A helical minibinder against a Veillonellaceae thioesterase domain-containing protein

Target sequence: MTASEQRVYDDLANSPFDQLMGFDISEISQDGLTLVFHNVGTAWDNPNGTLYGGVFYGMAASVTEKMCLLHGLKPRLLDLAVNHIRPGKADTDIVVKTFFIHEGRTTAVAVCEFFDNEKRRLAYAKATFTVKADGGER

Starting binder sequence: GRSARRQRRRDRRYQRYIRTLVKRAERYAELAEASKGSSRQALLKLLRFAIKRLQRLVDDARLSPAVRAAAQQMKQYVEALERAIEALES

Predicted complex (target, then binder):
Amino acid sequence: MTASEQRVYDDLANSPFDQLMGFDISEISQDGLTLVFHNVGTAWDNPNGTLYGGVFYGMAASVTEKMCLLHGLKPRLLDLAVNHIRPGKADTDIVVKTFFIHEGRTTAVAVCEFFDNEKRRLAYAKATFTVKADGGER
Amino acid sequence: GRSARRQRRRDRRYQRYIRTLVKRAERYAELAEASKGSSRQALLKLLRFAIKRLQRLVDDARLSPAVRAAAQQMKQYVEALERAIEALES
Repeated sequence: MTASEQRVYDDLANSPFDQLMGFDISEISQDGLTLVFHNVGTAWDNPNGTLYGGVFYGMAASVTEKMCLLHGLKPRLLDLAVNHIRPGKADTDIVVKTFFIHEGRTTAVAVCEFFDNEKRRLAYAKATFTVKADGGER
Repeated sequence: GRSARRQRRRDRRYQRYIRTLVKRAERYAELAEASKGSSRQALLKLLRFAIKRLQRLVDDARLSPAVRAAAQQMKQYVEALERAIEALES
């Protein structure tokens, strides 16, 4: 296991939010991460019985931060936007994919794509982080 | 009937969830076996979280007896994986 991968596993293991969500790592590479959220039961439901839209924001924030950690960055979330496309149904896993569209000296921009287990797109998110230009030896 | 069909669908959903939890726990155990120190400890924490998630299913009286029994069986299996990794510390 590489040092880059270890930073992601360490964050997953030590993040109370991630353990509340119950994320699992499905795929990990320097080009991107895939995590899975297991949407079981009704704890995450809105009144209409689909996944509460706010959950996508929490997932996006956590998962895109892990993309930064994978690359050895020291991120602070500056901005996050989510486009809701289809409702997340109960009884389906939510596949969460993240990758960078920009990695610079002082900023990084990651996108986060959300799919159900039938590969239909549920949401799209973009997160902008400030990163320290010399914020740490990697 | 309709009620029986809904129960079978719910049971299949939870059985799939249990299988996914176990597959991830097996991967964490594999990585932990090949790791040492703080890396191993982080992976053991992830194994313990899988155990806790399985325990919540065991304790959920709203789930069918079949799902709860499957969760209990798989919890015991993941606990055995955890103990095997912990034995590597000695």

The site on this thioesterase domain-containing protein ran from a helical face (Gln6, Tyr9, Asp10, Leu12, Ala13, Asn14, Gln19), past Gly22 and the strand residue Asp24, to His38, Val40, Gly41 and Asp91. The first helix of the 90-residue binder reached from the target's Asp91 to its Tyr9, while the second lay along the helical face.

All structures and binding outcomes here came from computational prediction rather than measurement. Each step was compared with the baseline, the best design up to that point. Substitutions always refer to the binder.

Step 1. Changing Ser38 to Thr, in the second helix, left predicted binding essentially unchanged. Serine only grazed the target's Asp10, and threonine came no more than lightly against Asp10 and Gln6. An extra methyl group this far out apparently had little to engage, and the starting design remained the baseline.

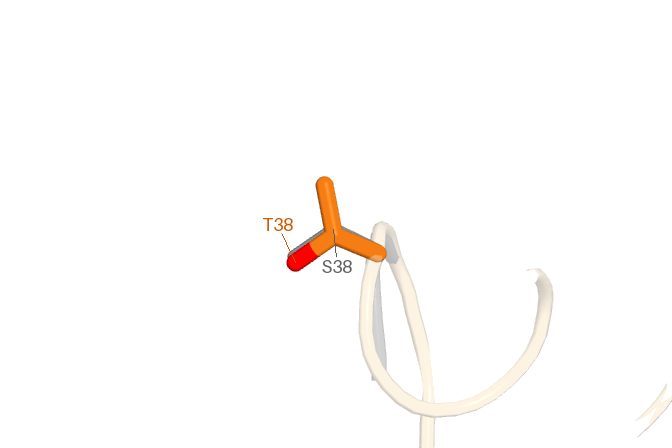
Ser38 to Thr, with the old side chain in gray and the new in orange; target residues, blue in these close-ups, are too distant to appear here. These views use one predicted model apiece and draw its polar contacts as dashes; the text goes by what most predictions agree on, which may be fewer bonds.

Step 2. Leu43 to Phe, in the second helix, was predicted to boost binding and was carried forward. Leucine had rested against the target's Met1 and Tyr9, whereas phenylalanine lay against Gln6 and Tyr9. The broader ring probably covered this surface better. Elsewhere, the binder's Arg24 gained a salt bridge to target Asp24, while its Tyr28 lost a hydrogen bond to that residue.

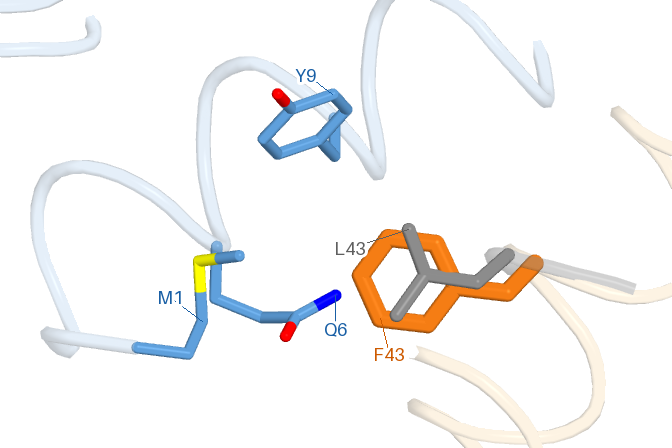
Leu43 to Phe beside the target's Met1, Gln6 and Tyr9.

Step 3. With Tyr14 changed to Asn in the first helix, predicted binding was far weaker, so tyrosine stayed. It had covered the target's Val40 and hydrogen-bonded to the Gly41 backbone. Asparagine lost that bond and hardly reached Val40. A short, polar amide was probably a poor cover for the nonpolar valine.

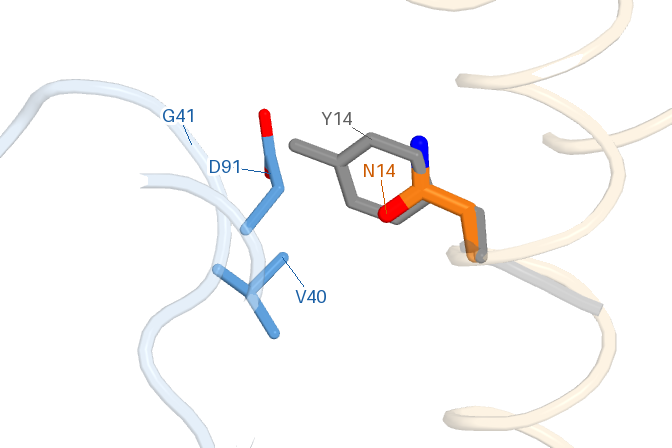
Tyr14 to Asn near the target's Val40, Gly41 and Asp91.

Step 4. Leu46 to Arg, in the second helix, scored far below the baseline and was discarded. Leucine had sat against the target's Leu12 and Ala13, but the arginine variant could not be placed reliably on the target. Forcing a long, charged side chain onto this hydrophobic patch was the likely cause.

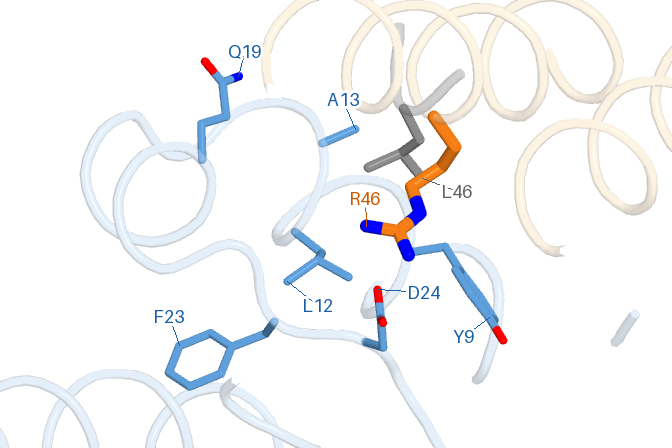
Leu46 to Arg with the target's Tyr9, Leu12, Ala13, Gln19, Phe23 and Asp24.

Step 5. Ser39 to Glu, Lys45 to Ile and Arg53 to Gln, all in the second helix, were together predicted to diminish binding sharply. Glu39 made fuller contact with the target's Gln6, and Ile45 kept contact with Ala13. However, the lysine's hydrogen bond to target Asn14 disappeared, as did the arginine's to the Gln19 backbone. These losses may have outweighed the added contact, although no single substitution could be blamed. None was kept.

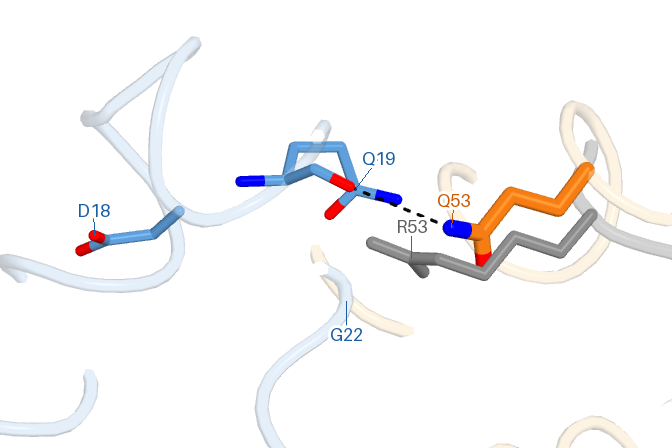
Arg53 to Gln near the target's Asp18, Gln19 and Gly22.

Step 6. Replacing Arg24 with Met, in the first helix, made predicted binding much weaker, and arginine was retained. It had formed a salt bridge with the target's Asp24 and a hydrogen bond to the Ile25 backbone. Methionine, long but uncharged, could replace neither, and the variant had no dependable binding orientation. This suggested that the arginine anchored the helix to the strand.

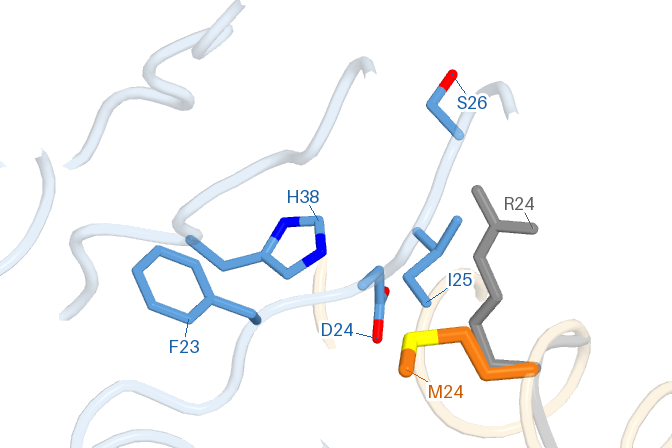
Arg24 to Met, overlaid on the earlier design's pose, with the target's Phe23, Asp24, Ile25, Ser26 and His38.

Step 7. Ala42 to Asn, in the second helix, scored above the baseline and replaced it. Alanine had only skimmed the target's Gln6, Asp10 and Ala13. Asparagine settled against Asp10 and Ala13 and hydrogen-bonded to Asp10 and Asn14. Its compact amide, both donor and acceptor, appeared well matched to these polar neighbors.

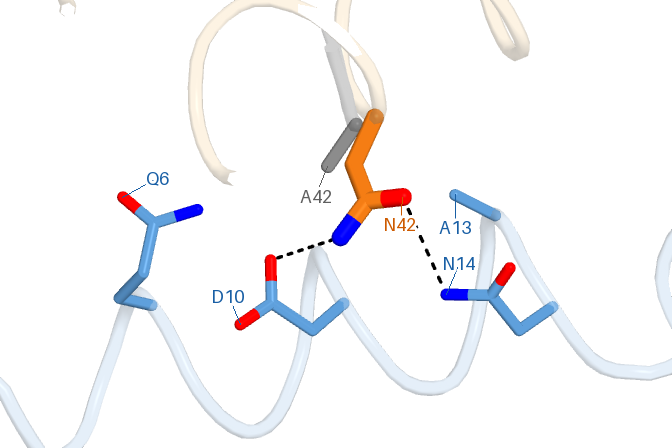
Ala42 to Asn among the target's Gln6, Asp10, Ala13 and Asn14.

Step 8. Predicted binding was weaker with Arg53 changed to Asn, and the substitution was dropped. Arginine had hydrogen-bonded to the backbone of the target's Gln19 and Leu20, while asparagine merely brushed Gly22. Reaching that backbone from the second helix seemed to need a long donor, which would also fit the bond lost by glutamine in step 5.

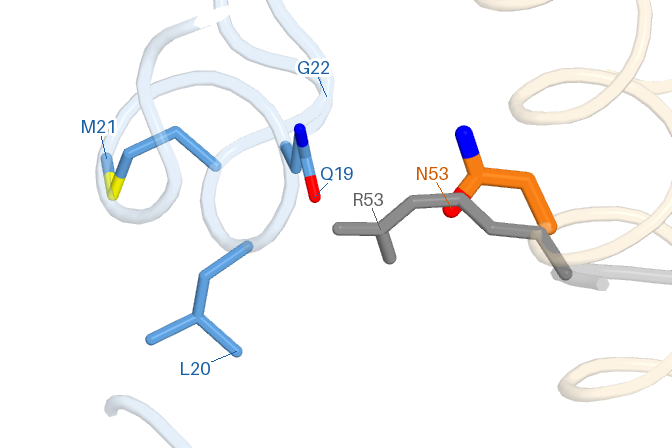
Arg53 to Asn beside the target's Gln19, Leu20, Met21 and Gly22.

Step 9. Tyr14 to Leu scored about level with the baseline, which kept its tyrosine. Like asparagine in step 3, leucine lost the hydrogen bond to the target's Gly41 and had only marginal contact with Val40, so contacts did not explain their different outcomes. Hydrophobic character, or leucine's greater preference for helices, may have mattered more than the bond.

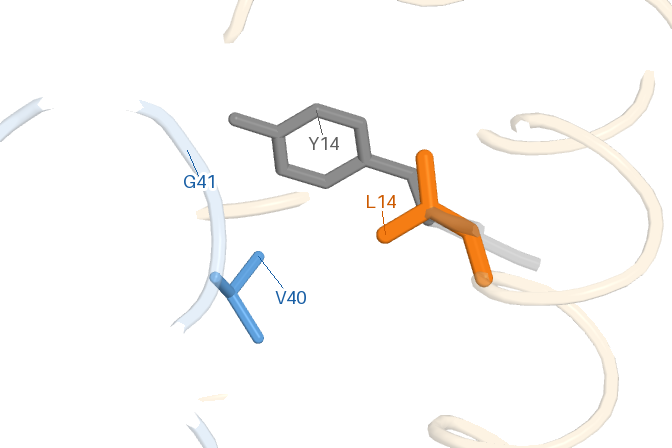
Tyr14 to Leu next to the target's Val40 and Gly41.

Step 10. Arg24 to Ala, Tyr28 to Glu, Leu31 to Glu and Asn42 to Phe jointly left predicted binding far weaker, and all were discarded. The variant's placement was uncertain. The set removed the side chains that bonded to the target's Asp24, Asp10 and Asn14, and put carboxylates where residues had covered its Tyr9 and Met1. Losing Arg24 might have sufficed, given step 6, but the effects could not be separated.

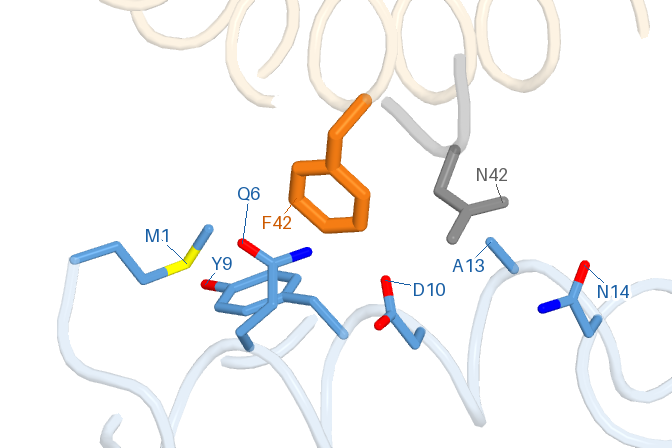
Asn42 to Phe with the target's Met1, Gln6, Tyr9, Asp10, Ala13 and Asn14.

Step 11. Asn42 to Ser made no appreciable difference to predicted binding, and asparagine stayed in the baseline. Serine preserved the hydrogen bond to the target's Asp10 but gave up Asn14 and Ala13. A small side chain bonding to Asp10 therefore seemed to supply most of this position's benefit.

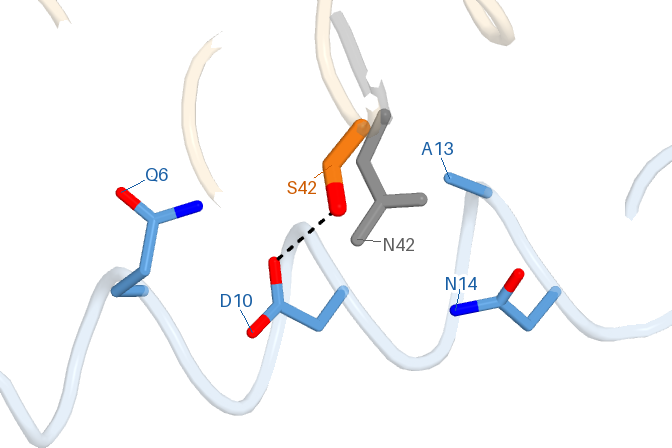
Asn42 to Ser among the target's Gln6, Asp10, Ala13 and Asn14.

Step 12. Returning Phe43 to Leu was predicted to diminish binding, so phenylalanine remained. Leucine held on to the target's Tyr9 but not Gln6. Contacts recovered nearby, including a hydrogen bond from binder Ser39 to Gln6, evidently did not compensate. The result agreed with step 2 in favoring the aromatic ring.

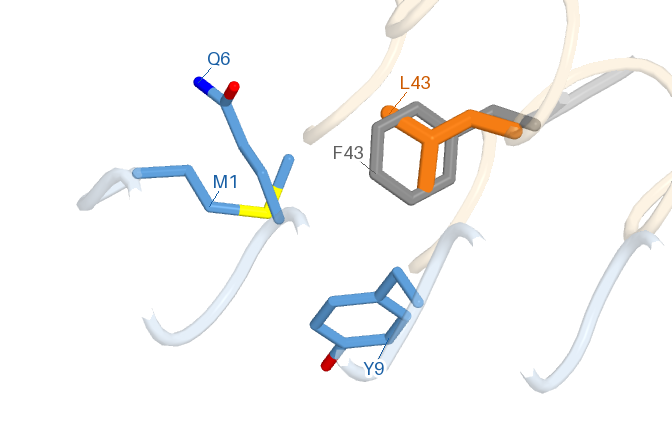
Phe43 to Leu beside the target's Met1, Gln6 and Tyr9.

Step 13. Arg27 to Lys, Leu31 to Phe and Arg56 to Ala together gave stronger predicted binding and entered the baseline. In the first helix, Lys27 formed a salt bridge with the target's Asp24 and a hydrogen bond to the Ile25 backbone, where arginine had made no lasting contact. Phe31 extended leucine's coverage of target Met1 to Tyr9, and binder Tyr28 regained its hydrogen bond to Asp24. Position 56 stayed clear of the target. Either the charge pairing or the aromatic contact could have accounted for the gain.

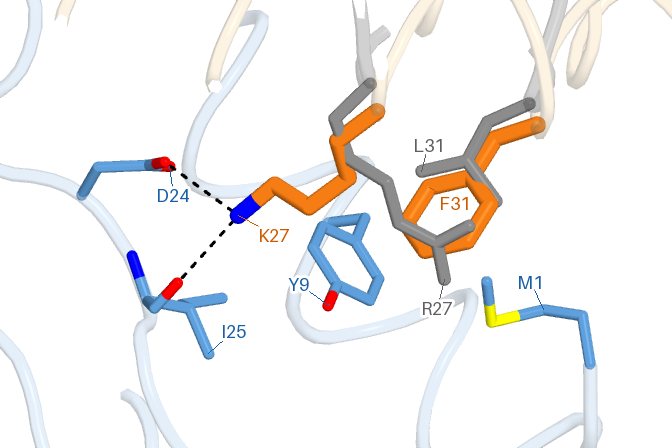
Leu31 to Phe and Arg27 to Lys with the target's Met1, Tyr9, Asp24 and Ile25.

Step 14. The combination of Arg13 to Ile, Phe43 to Glu, Phe49 to Leu and Arg53 to Gly scored well below the baseline and was rejected. No reliable complex emerged. Arg13, in the first helix, had hydrogen-bonded to the backbone of the target's Asn39, Asp91 and Thr92 and formed a salt bridge with Asp93, none of which an isoleucine side chain could do. The second helix also lost its rings against target Tyr9 and Ala13 and its arginine bond to Gln19. Individual contributions remained unresolved.

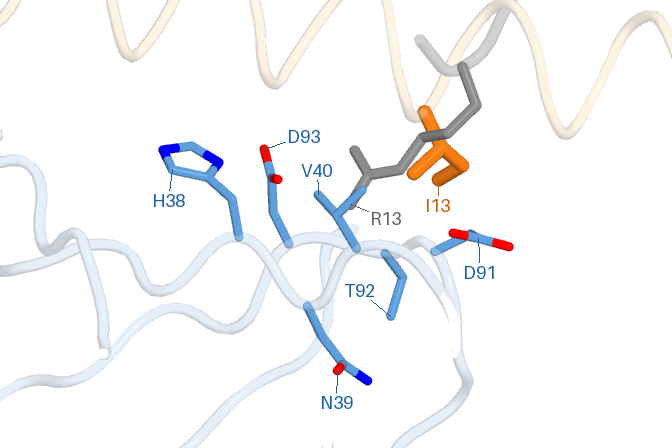
Arg13 to Ile near the target's His38, Asn39, Val40, Asp91, Thr92 and Asp93.

Step 15. Tyr14 to Trp, Thr20 to Ser, Ala25 to Gly and Phe49 to Asn were together predicted to boost binding, and all were carried forward. Trp14 lay across the target's Val40 and Gly41, without tyrosine's hydrogen bond. Ser20 hydrogen-bonded to target His38, which threonine had simply touched. Asn49 exchanged phenylalanine's contact with target Ala13 and Gln19 for a hydrogen bond to the Gln19 backbone, and position 25 remained outside the interface. The larger ring and new bonds plausibly offset some lost Arg13 contacts, but the gain belonged to the set.

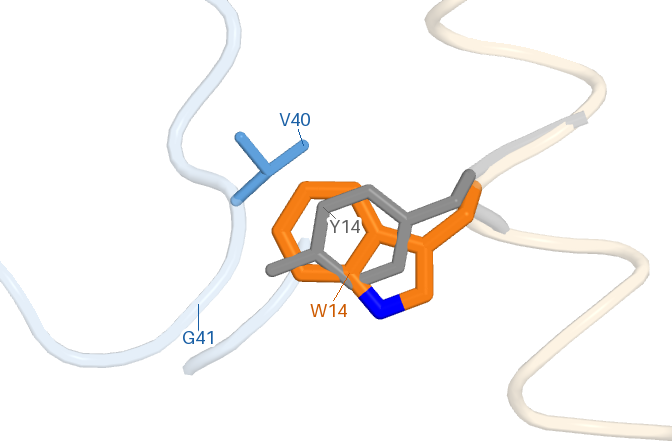
Tyr14 to Trp against the target's Val40 and Gly41.

Step 16. Predicted binding was weaker for Arg24 to Lys, Phe31 to Lys and Phe43 to Met together, and the baseline stood. Lys24 still touched the target's Asp24 but lacked the salt bridge and arginine's bond to the Gly22 backbone. Lys31 kept contact with target Met1 and Tyr9, while Met43 retained only Tyr9. Positive charge alone thus did not reproduce arginine's contacts, though losing the rings may also have contributed.

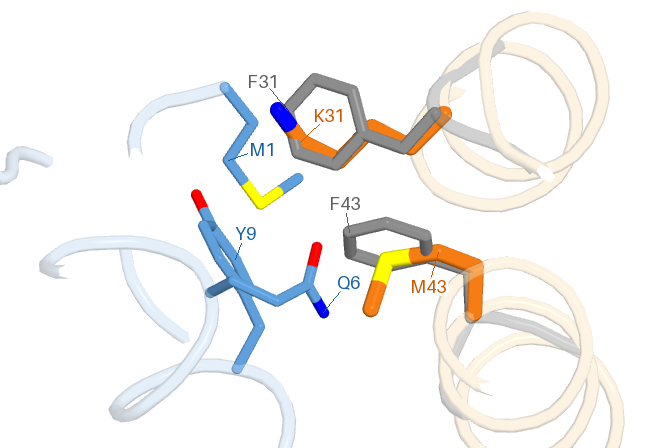
Phe43 to Met and Phe31 to Lys beside the target's Met1, Gln6 and Tyr9.

Step 17. Asn42 to His scored below the baseline and was not adopted. Histidine kept the hydrogen bonds to the target's Asp10 and Asn14, so its own contacts did not explain the decline. The bulkier ring may have crowded the neighboring binder residue Lys45, whose hydrogen bond moved from target Asn14 to the Ala13 backbone.

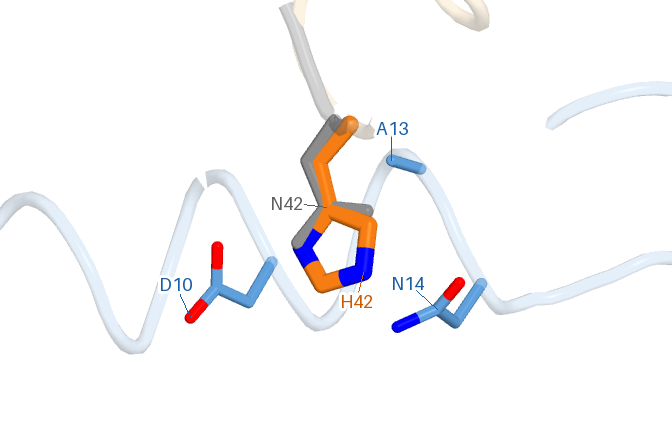
Asn42 to His among the target's Asp10, Ala13 and Asn14.

Step 18. Tyr28 to Trp, in the first helix, weakened predicted binding, and tyrosine was kept. It had spanned the target's Tyr9 and Asp24, hydrogen-bonding to the latter. Tryptophan contacted Tyr9 and Leu12 instead, and binder Arg24 lost its salt bridge to Asp24. The added hydrophobic contact apparently did not repay the disruption around the aspartate.

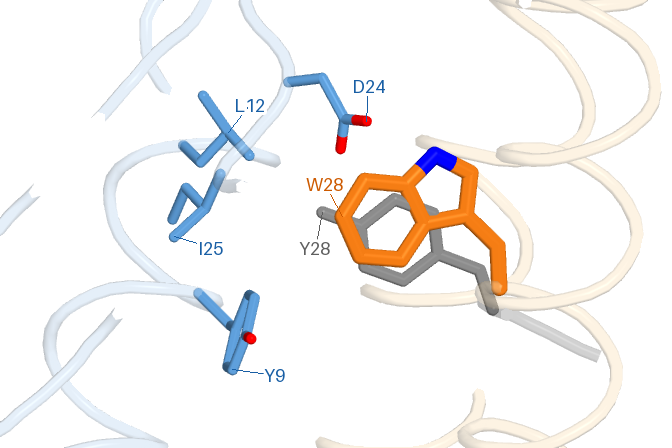
Tyr28 to Trp with the target's Tyr9, Leu12, Asp24 and Ile25.

Step 19. With Leu46 changed to Ile, predicted binding was much the same, and the baseline was left unaltered. Both residues rested against the target's Leu12 and Ala13. Taken with step 4, this suggested that hydrophobicity mattered more here than the precise branching.

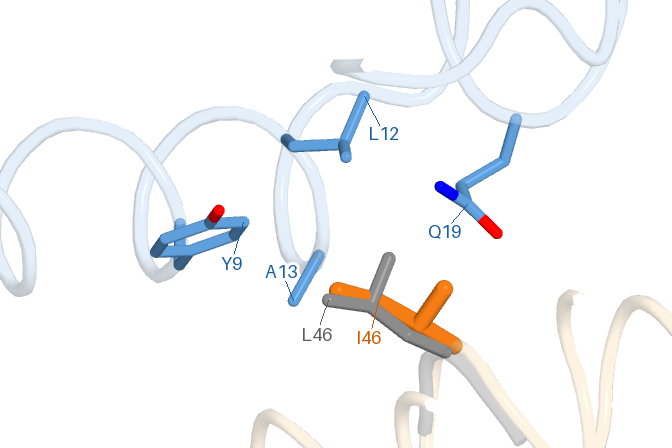
Leu46 to Ile with the target's Tyr9, Leu12, Ala13 and Gln19.

The best design overall came from step 15 and combined the substitutions of steps 2, 7, 13 and 15. Its interface was modelled with confidence, and its predicted binding was far stronger than that of the starting design.

Final binder sequence: GRSARRQRRRDRRWQRYIRSLVKRGEKYAEFAEASKGSSRQNFLKLLRNAIKRLQALVDDARLSPAVRAAAQQMKQYVEALERAIEALES

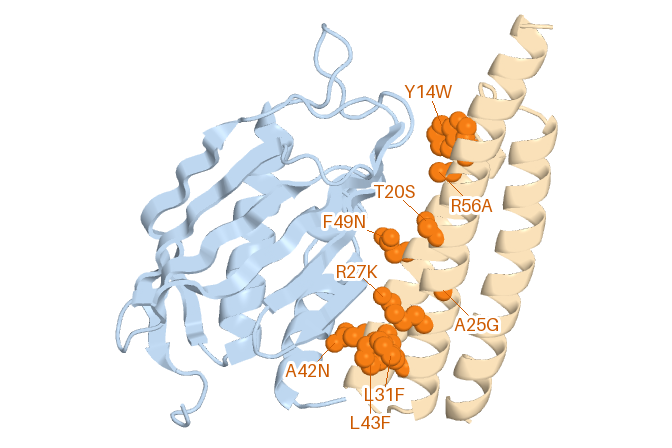
The final complex, with the target in pale blue, the binder in pale orange and side chains that differ from the start as orange spheres.

For this target, the predictions favored a hydrophobic center with well-placed polar groups around it. The center comprised Phe43 against the target's Met1, Gln6 and Tyr9, and leucine or isoleucine at binder position 46 against its Leu12 and Ala13. The target's Asp24 was best served by the binder's Arg24 and by Tyr28, which also reached Tyr9. Around these, the predictions favored asparagine or serine at binder position 42 for target Asp10, the long Arg53 for the backbone at target Gln19 and Leu20, and a sizeable, largely nonpolar residue at position 14 near target Val40.

The binder's Trp14, Ser20, Lys27, Phe31 and Asn49 were supported only as parts of combinations. Its Arg13, Tyr17 and Lys45 contacted the target's Asp91, His38 and Asn14, respectively, but were never varied alone. The predictions disfavored arginine at binder position 46, methionine at 24, asparagine at 14 or 53, and leucine at 43. They also disfavored histidine at 42 and tryptophan at 28, where a bigger side chain came with disturbed polar contacts nearby.